Designing a nanobody against a DUF2508 family protein

The target is a DUF2508 family protein from Anaerotruncus colihominis, possibly a single domain of it: MFKSRQKGKEHMNISTLECIHKLLKDKTEEINKKEREAQKLLYELQESDTADESLIKKQETIANAYEKYYIKLVRALNDFVDQDW

The starting nanobody, numbered sequentially along its chain, is: QVQLQESGGGLVAAGGSLRLSCAASGNTRRILAIGWYRQAPGKERELVASILLSGRINYADSVKGRFTISRDNAKNTVYLAMASLKPEDTAVYYCAAADIYADSSLLGTEESYKYWGQGTQVTVSS

Backbone model:
Amino acid sequence: MFKSRQKGKEHMNISTLECIHKLLKDKTEEINKKEREAQKLLYELQESDTADESLIKKQETIANAYEKYYIKLVRALNDFVDQDW
Amino acid sequence: QVQLQESGGGLVAAGGSLRLSCAASGNTRRILAIGWYRQAPGKERELVASILLSGRINYADSVKGRFTISRDNAKNTVYLAMASLKPEDTAVYYCAAADIYADSSLLGTEESYKYWGQGTQVTVSS
């Protein structure tokens, strides 16, 4: 049983839309959590007297990458929800 | 379209505290960041504190340790708790929101904020 878009806007399989929505939502939450964990580690390194600057910079890059992709996923999730399916 | 409403300003003695509120309404899913700006008479408007969608927080050096920004997602409201207030904190405080498509690396720049409240006056007497 496939959803068909050749019939315009008559009907889309609701369980397929719910599945896609859940996948986007779950991945968005996963990346948000990883970003928060990366920021926490960055804070701990910056507070430490023993961490060298190159390690702090590497961790900053990691945290920024997660934040950037979290924002991209939120944009995608908003676009999915706002789409007229 | 996003609407922002500030509240909580007023007159307070030096050393005192105030809490500002910024209630967001409309299409609040379009908000990437909420920032508090202030403008004292004869000065340029400056960023005081910001909170991103991700939860990351930034403060101006002049308020760090005295001001706390927080968010209540259920109420679509951002707060600025101001403690140990000084006469130099006297200003009009504005709530501003950056759109979800703004460049997140430029959120320290006033031009990144598309939506603005009307401002609330904070006056700290000596």

All structures and outcomes here are computational predictions, not measurements.

The binder's R56, in CDR2, packs against the target's E67 and forms a salt bridge with it. Is the R56G mutant predicted to bind worse than the starting design? Yes, far worse. No reliable binding pose emerges. Glycine removes both the charge and the packing surface, and may also loosen the loop.

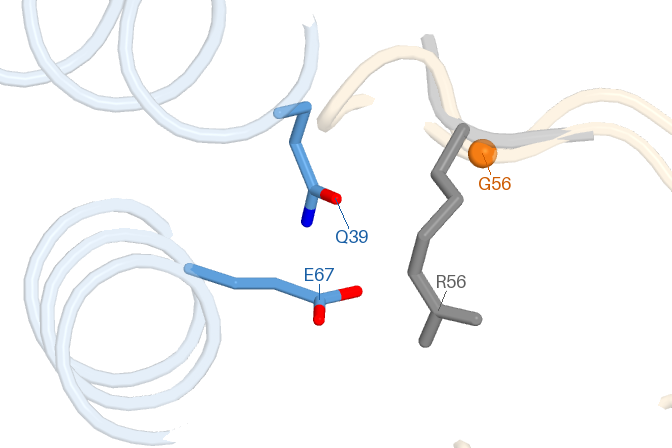
R56G is shown near the target's Q39 and E67, with the old side chain gray, the new one orange and target residues blue, as in every close-up. The close-ups each come from a single predicted structure, whose polar contacts are dashed; the text goes by what most predictions agree on, which may be fewer bonds.

Nearby, the binder's S54 hydrogen-bonds to the target's E67 and packs against E67 and Y70. If we swap in S54F, does the predicted hold change? Yes, it weakens greatly, and the complex cannot be modelled with confidence. Phenylalanine has no hydroxyl to offer E67, and its ring is probably too large for this spot.

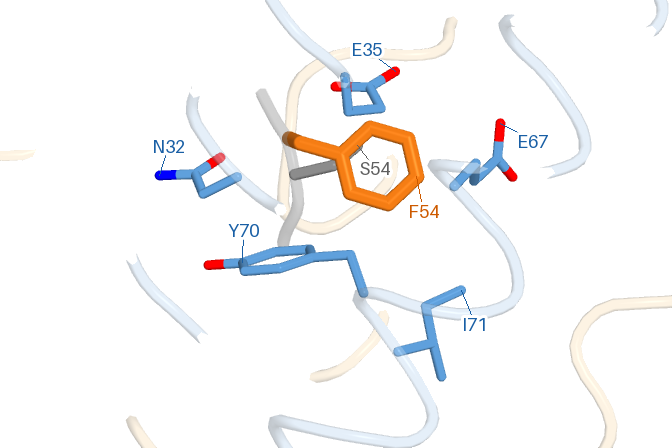
S54F is shown with the target's N32, E35, E67, Y70 and I71.

The binder's L53 rests on the target's Y70 and V74, while Y101 in CDR3 lies against the target's R75 and hydrogen-bonds to D79. Where does a mutant with L53W and Y101D land in predicted binding? Far below the starting design, with no trustworthy pose. Tryptophan may crowd the surface and aspartate may repel D79, but the two effects cannot be separated.

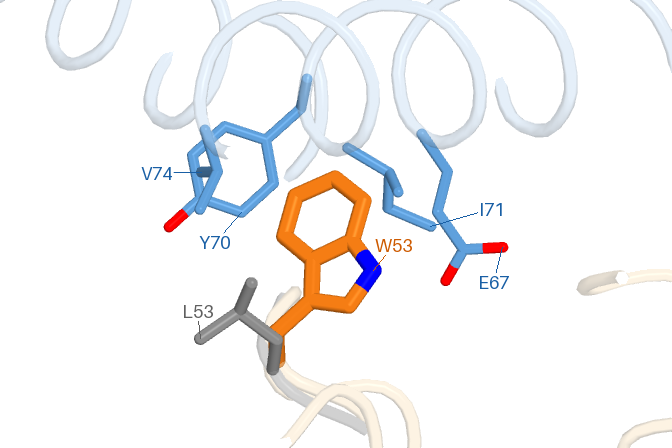
L53W, laid onto the earlier design's pose, is shown with the target's E67, Y70, I71 and V74.

In CDR3, the binder's I100 packs on the target's V74, and its backbone hydrogen-bonds to R75. Would I100Y be expected to bind better or worse than the starting design? Much worse. Its placement on the target is uncertain, perhaps because a long, rigid ring cannot fit where the backbone approaches so closely.

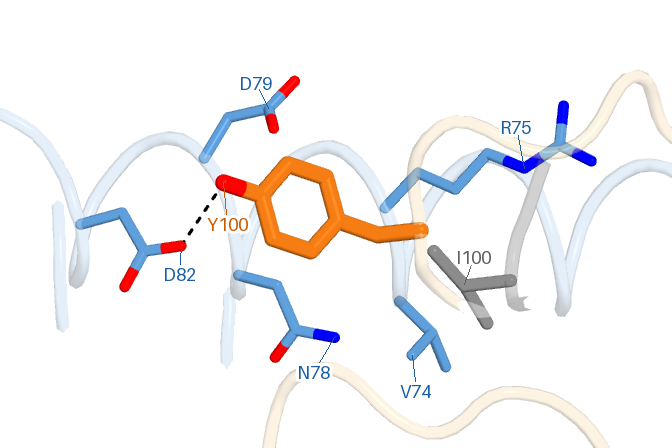
I100Y is shown with the target's V74, R75, N78, D79 and D82.

Would I100L, at that same contact with the target's V74 and R75, be a predicted gain or loss? A gain. Leucine keeps the backbone bond and packs against V74, R75 and N78. The binder's Y101 adds hydrogen bonds to N78 and the backbone of R75, although its R29 loses a backbone bond to N78. Moving the side chain's branch outward seems to improve the fit without adding bulk. This mutant becomes the best design so far.

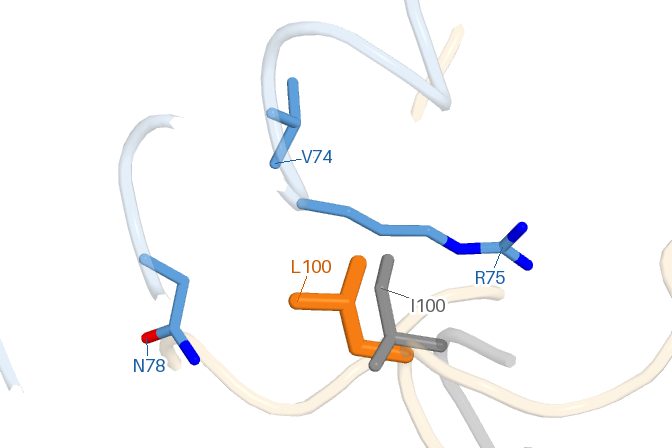
I100L is shown with the target's V74, R75 and N78.

L53V shortens the binder side chain that rests on the target's Y70 and V74. Is it predicted to bind worse than the best design so far? No, better. Valine only grazes Y70 and I71, but the binder's S54 gains a backbone hydrogen bond to the target's N32 while giving up its packing on E67. The smaller residue may let CDR2 settle differently. L53V is carried forward along with I100L.

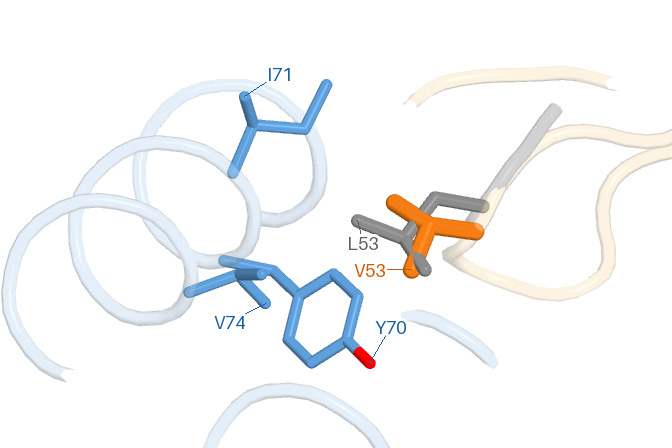
L53V is shown with the target's Y70, I71 and V74.

The binder's S54 now bonds to the target's N32 and E67 and packs on Y70, while S105 in CDR3 makes no lasting contact. If we swap in S54T and S105D together, does the predicted hold change? Yes, it improves, and both replacements are kept. T54 retains the backbone bond to N32 and packs on the target's E35, E67 and Y70, though the hydrogen bond to E67 goes. D105 forms a salt bridge with the target's K68. The binder's L52 also begins packing on E67, as R56 stops doing so. The added methyl group, the new charge pair or both could explain the gain.

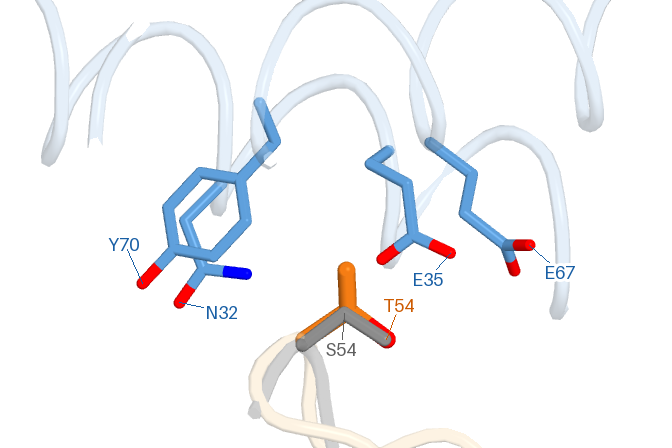
S54T is shown with the target's N32, E35, E67 and Y70.

In CDR1, the binder's L32 packs against the target's I71. Where does L32R land in predicted binding? Far below the best design so far. No dependable pose is found. Arginine puts a charge against a hydrophobic side chain and near the target's positive R75, and either could be costly.

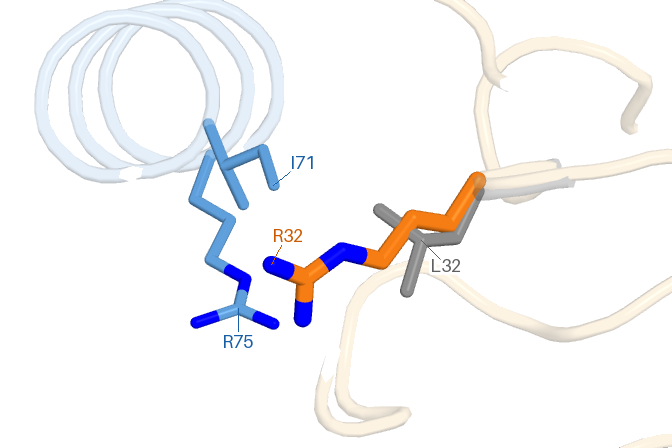
L32R, laid onto the earlier design's pose, is shown with the target's I71 and R75.

The binder's R29, in CDR1, hydrogen-bonds to the target's N78 and forms a salt bridge with D82, while D105 pairs with the target's K68. Would a mutant with R29S and D105P be expected to bind better or worse? Much worse, and the prediction settles on no convincing arrangement. Both replacements remove a salt bridge partner, and proline also constrains the loop, so neither can be singled out.

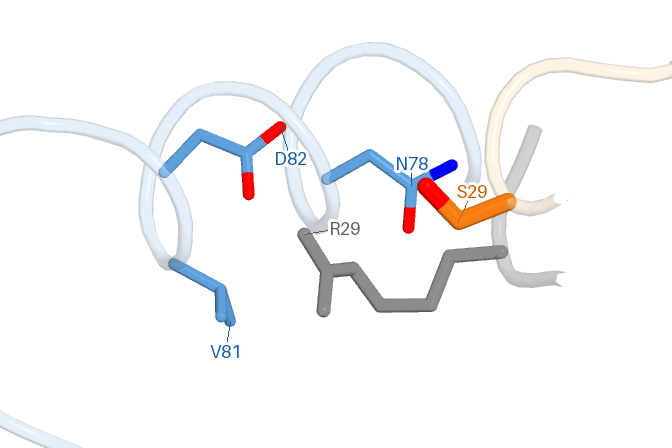
R29S is shown with the target's N78, V81 and D82.

Would D105T alone, replacing the binder's partner for the target's K68, be a predicted gain or loss? A loss. Threonine makes no steady contact, just like the original serine. This suggests that the negative charge matters and that aspartate supplied at least part of the earlier gain.

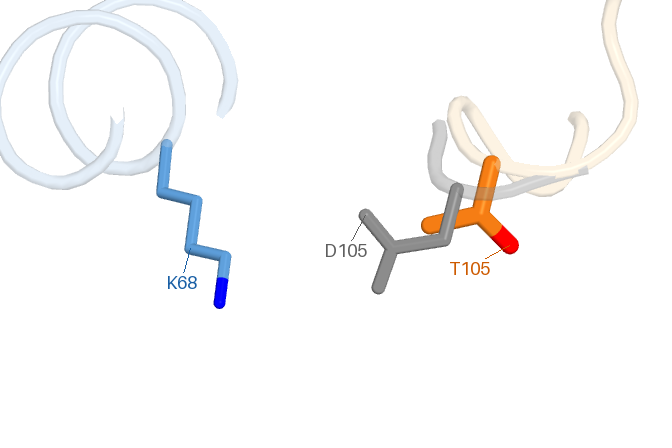
D105T is shown with the target's K68.

The binder's L32 touches the target's I71, and its L100 lies against V74, R75 and N78. Is a mutant with L32Y and L100F predicted to bind worse than the best design so far? Yes, far worse, with no reliable pose. Crowding would be consistent with the result for tyrosine at position 100, but either new ring could be responsible here.

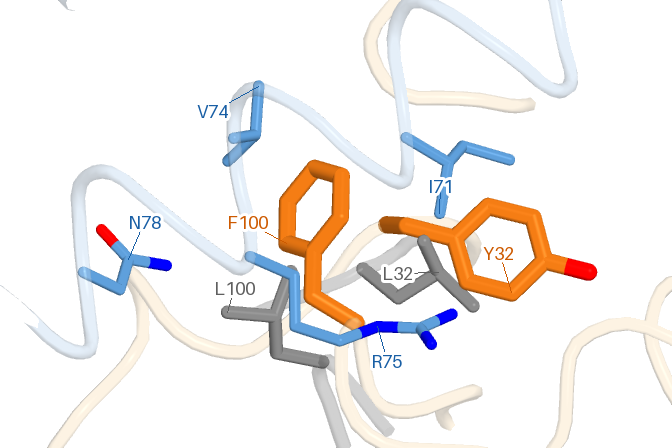
L100F and L32Y are shown with the target's I71, V74, R75 and N78.

R29K changes the binder residue that bonds to the target's N78 and D82. Does the predicted hold change? Yes, it weakens. Lysine keeps the positive charge but forms no persistent contact. Arginine's longer reach and broad, hydrogen-bonding tip probably let it engage both partners.

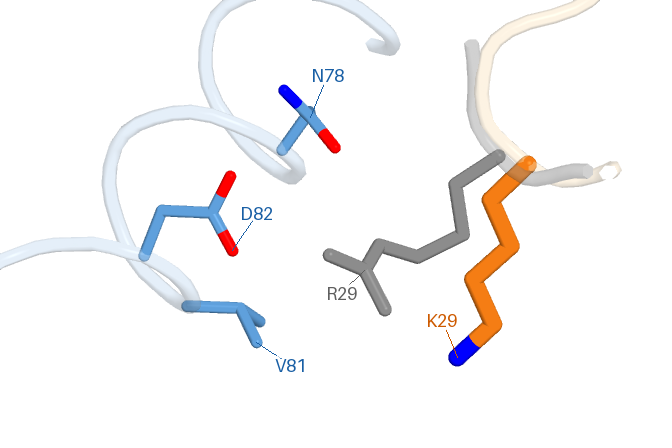
R29K is shown with the target's N78, V81 and D82.

The binder's R56 still has its salt bridge with the target's E67. Where does R56L land in predicted binding? Far below the best design so far. Leucine just brushes the target's Q39 and E67, and the binder's L52 and T54 both stop packing on E67. The charge pair may help hold its neighbours in place.

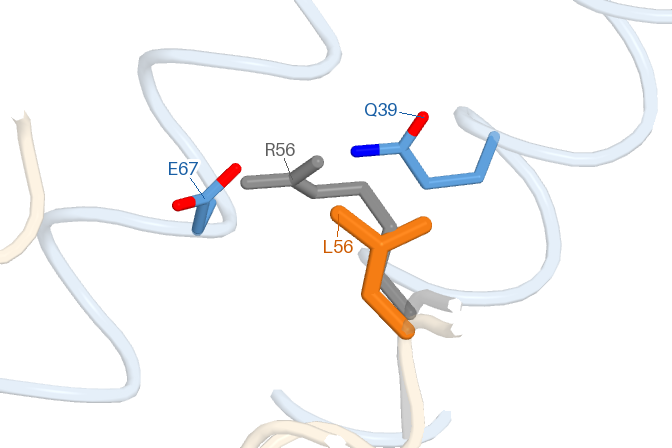
R56L is shown with the target's Q39 and E67.

The binder's A102, in CDR3, hydrogen-bonds to the target's R75 through its backbone. Would A102Q be expected to bind better or worse? Neither; about the same. Glutamine keeps that bond and adds no contact, so the side chain seems to matter little. The best design so far keeps alanine.

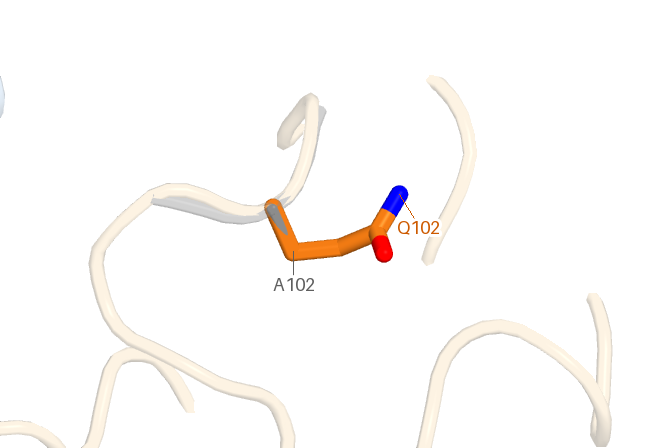
A102Q is shown with no target residue close enough to be drawn.

Would R56S, another replacement of the binder's salt bridge partner for the target's E67, be a predicted gain or loss? A large loss. Serine does hydrogen-bond to E67, but the binder's L52 loses its packing there, and T54 comes away from the target's E35. Taken with glycine and leucine, this suggests that the position needs a long, positively charged side chain.

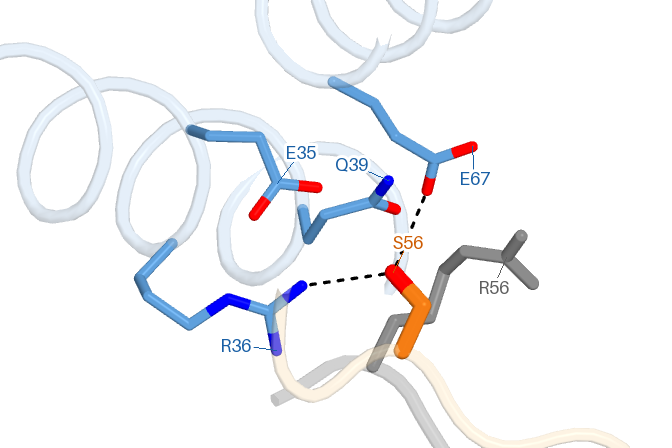
R56S is shown with the target's E35, R36, Q39 and E67.

The binder's Y101 packs on the target's R75 and hydrogen-bonds to N78, D79 and the backbone of R75. Is Y101M predicted to bind worse than the best design so far? Yes, worse. Methionine keeps the packing but loses all those hydrogen bonds. The binder's R29 regains its backbone bond to N78, which apparently does not compensate. Tyrosine likely suits this site because it offers both a ring and a hydroxyl.

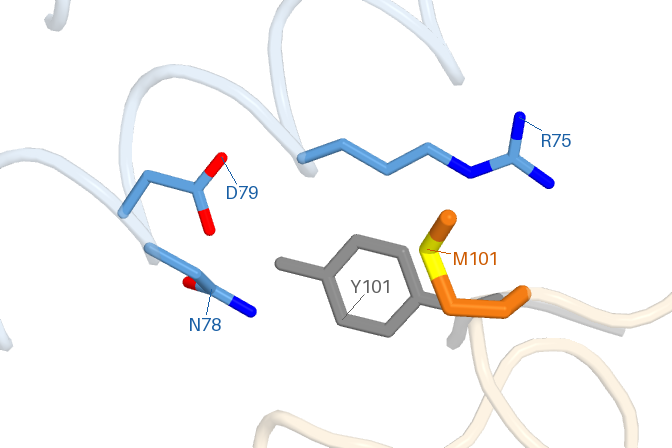
Y101M is shown with the target's R75, N78 and D79.

The binder's V53 now packs on the target's Y70, while S104 in CDR3 lightly touches the target's K68 and I71. If we swap in V53T and S104P, does the predicted hold change? Yes, it weakens greatly. P104 packs on I71, but T53 hardly meets Y70, and the binder's L52 and T54 lose their packing on the target's E67. A polar group at 53 or a stiffer CDR3 could be the cause; this mutant cannot tell us which.

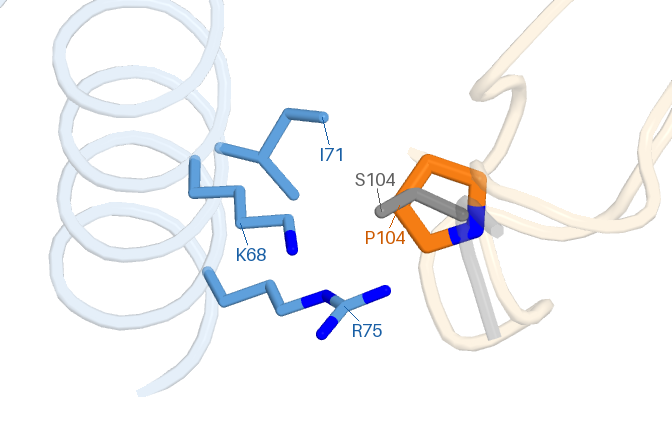
S104P is shown with the target's K68, I71 and R75.

The best design overall carries L53V, S54T, I100L and S105D. It is predicted to bind far better than the starting nanobody, and its interface is modelled with confidence.

Its sequence is: QVQLQESGGGLVAAGGSLRLSCAASGNTRRILAIGWYRQAPGKERELVASILVTGRINYADSVKGRFTISRDNAKNTVYLAMASLKPEDTAVYYCAAADLYADSDLLGTEESYKYWGQGTQVTVSS

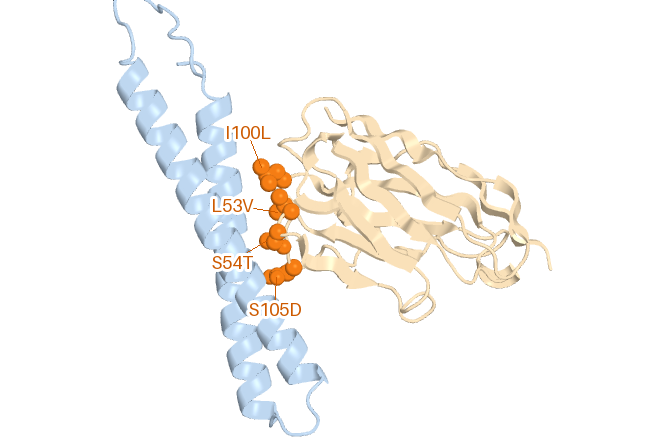
The final complex is shown with the target pale blue, the binder pale orange and the side chains that differ from the start as orange spheres.

The predictions favor a binder that covers the target's helical patch of Y70, I71 and V74 with modest side chains and pairs with the charges around it. For packing, that means leucine at binder positions 32 and 100, valine at 53 and threonine at 54, with L52 against the target's E67. For charge, it means the binder's R56 opposite E67, R29 opposite D82 and N78, and D105 opposite K68. Tyrosine at 101 supplies packing and hydrogen bonds around the target's R75, N78 and D79, while 102 contributes through its backbone and accepts alanine or glutamine.

The predictions argue against aromatic rings at binder positions 54 and 100, arginine at 32, lysine at 29, methionine at 101, and neutral residues at 56 or 105. Rings at 32 and 53 and prolines at 104 and 105 also call for caution, though they appear only alongside other replacements.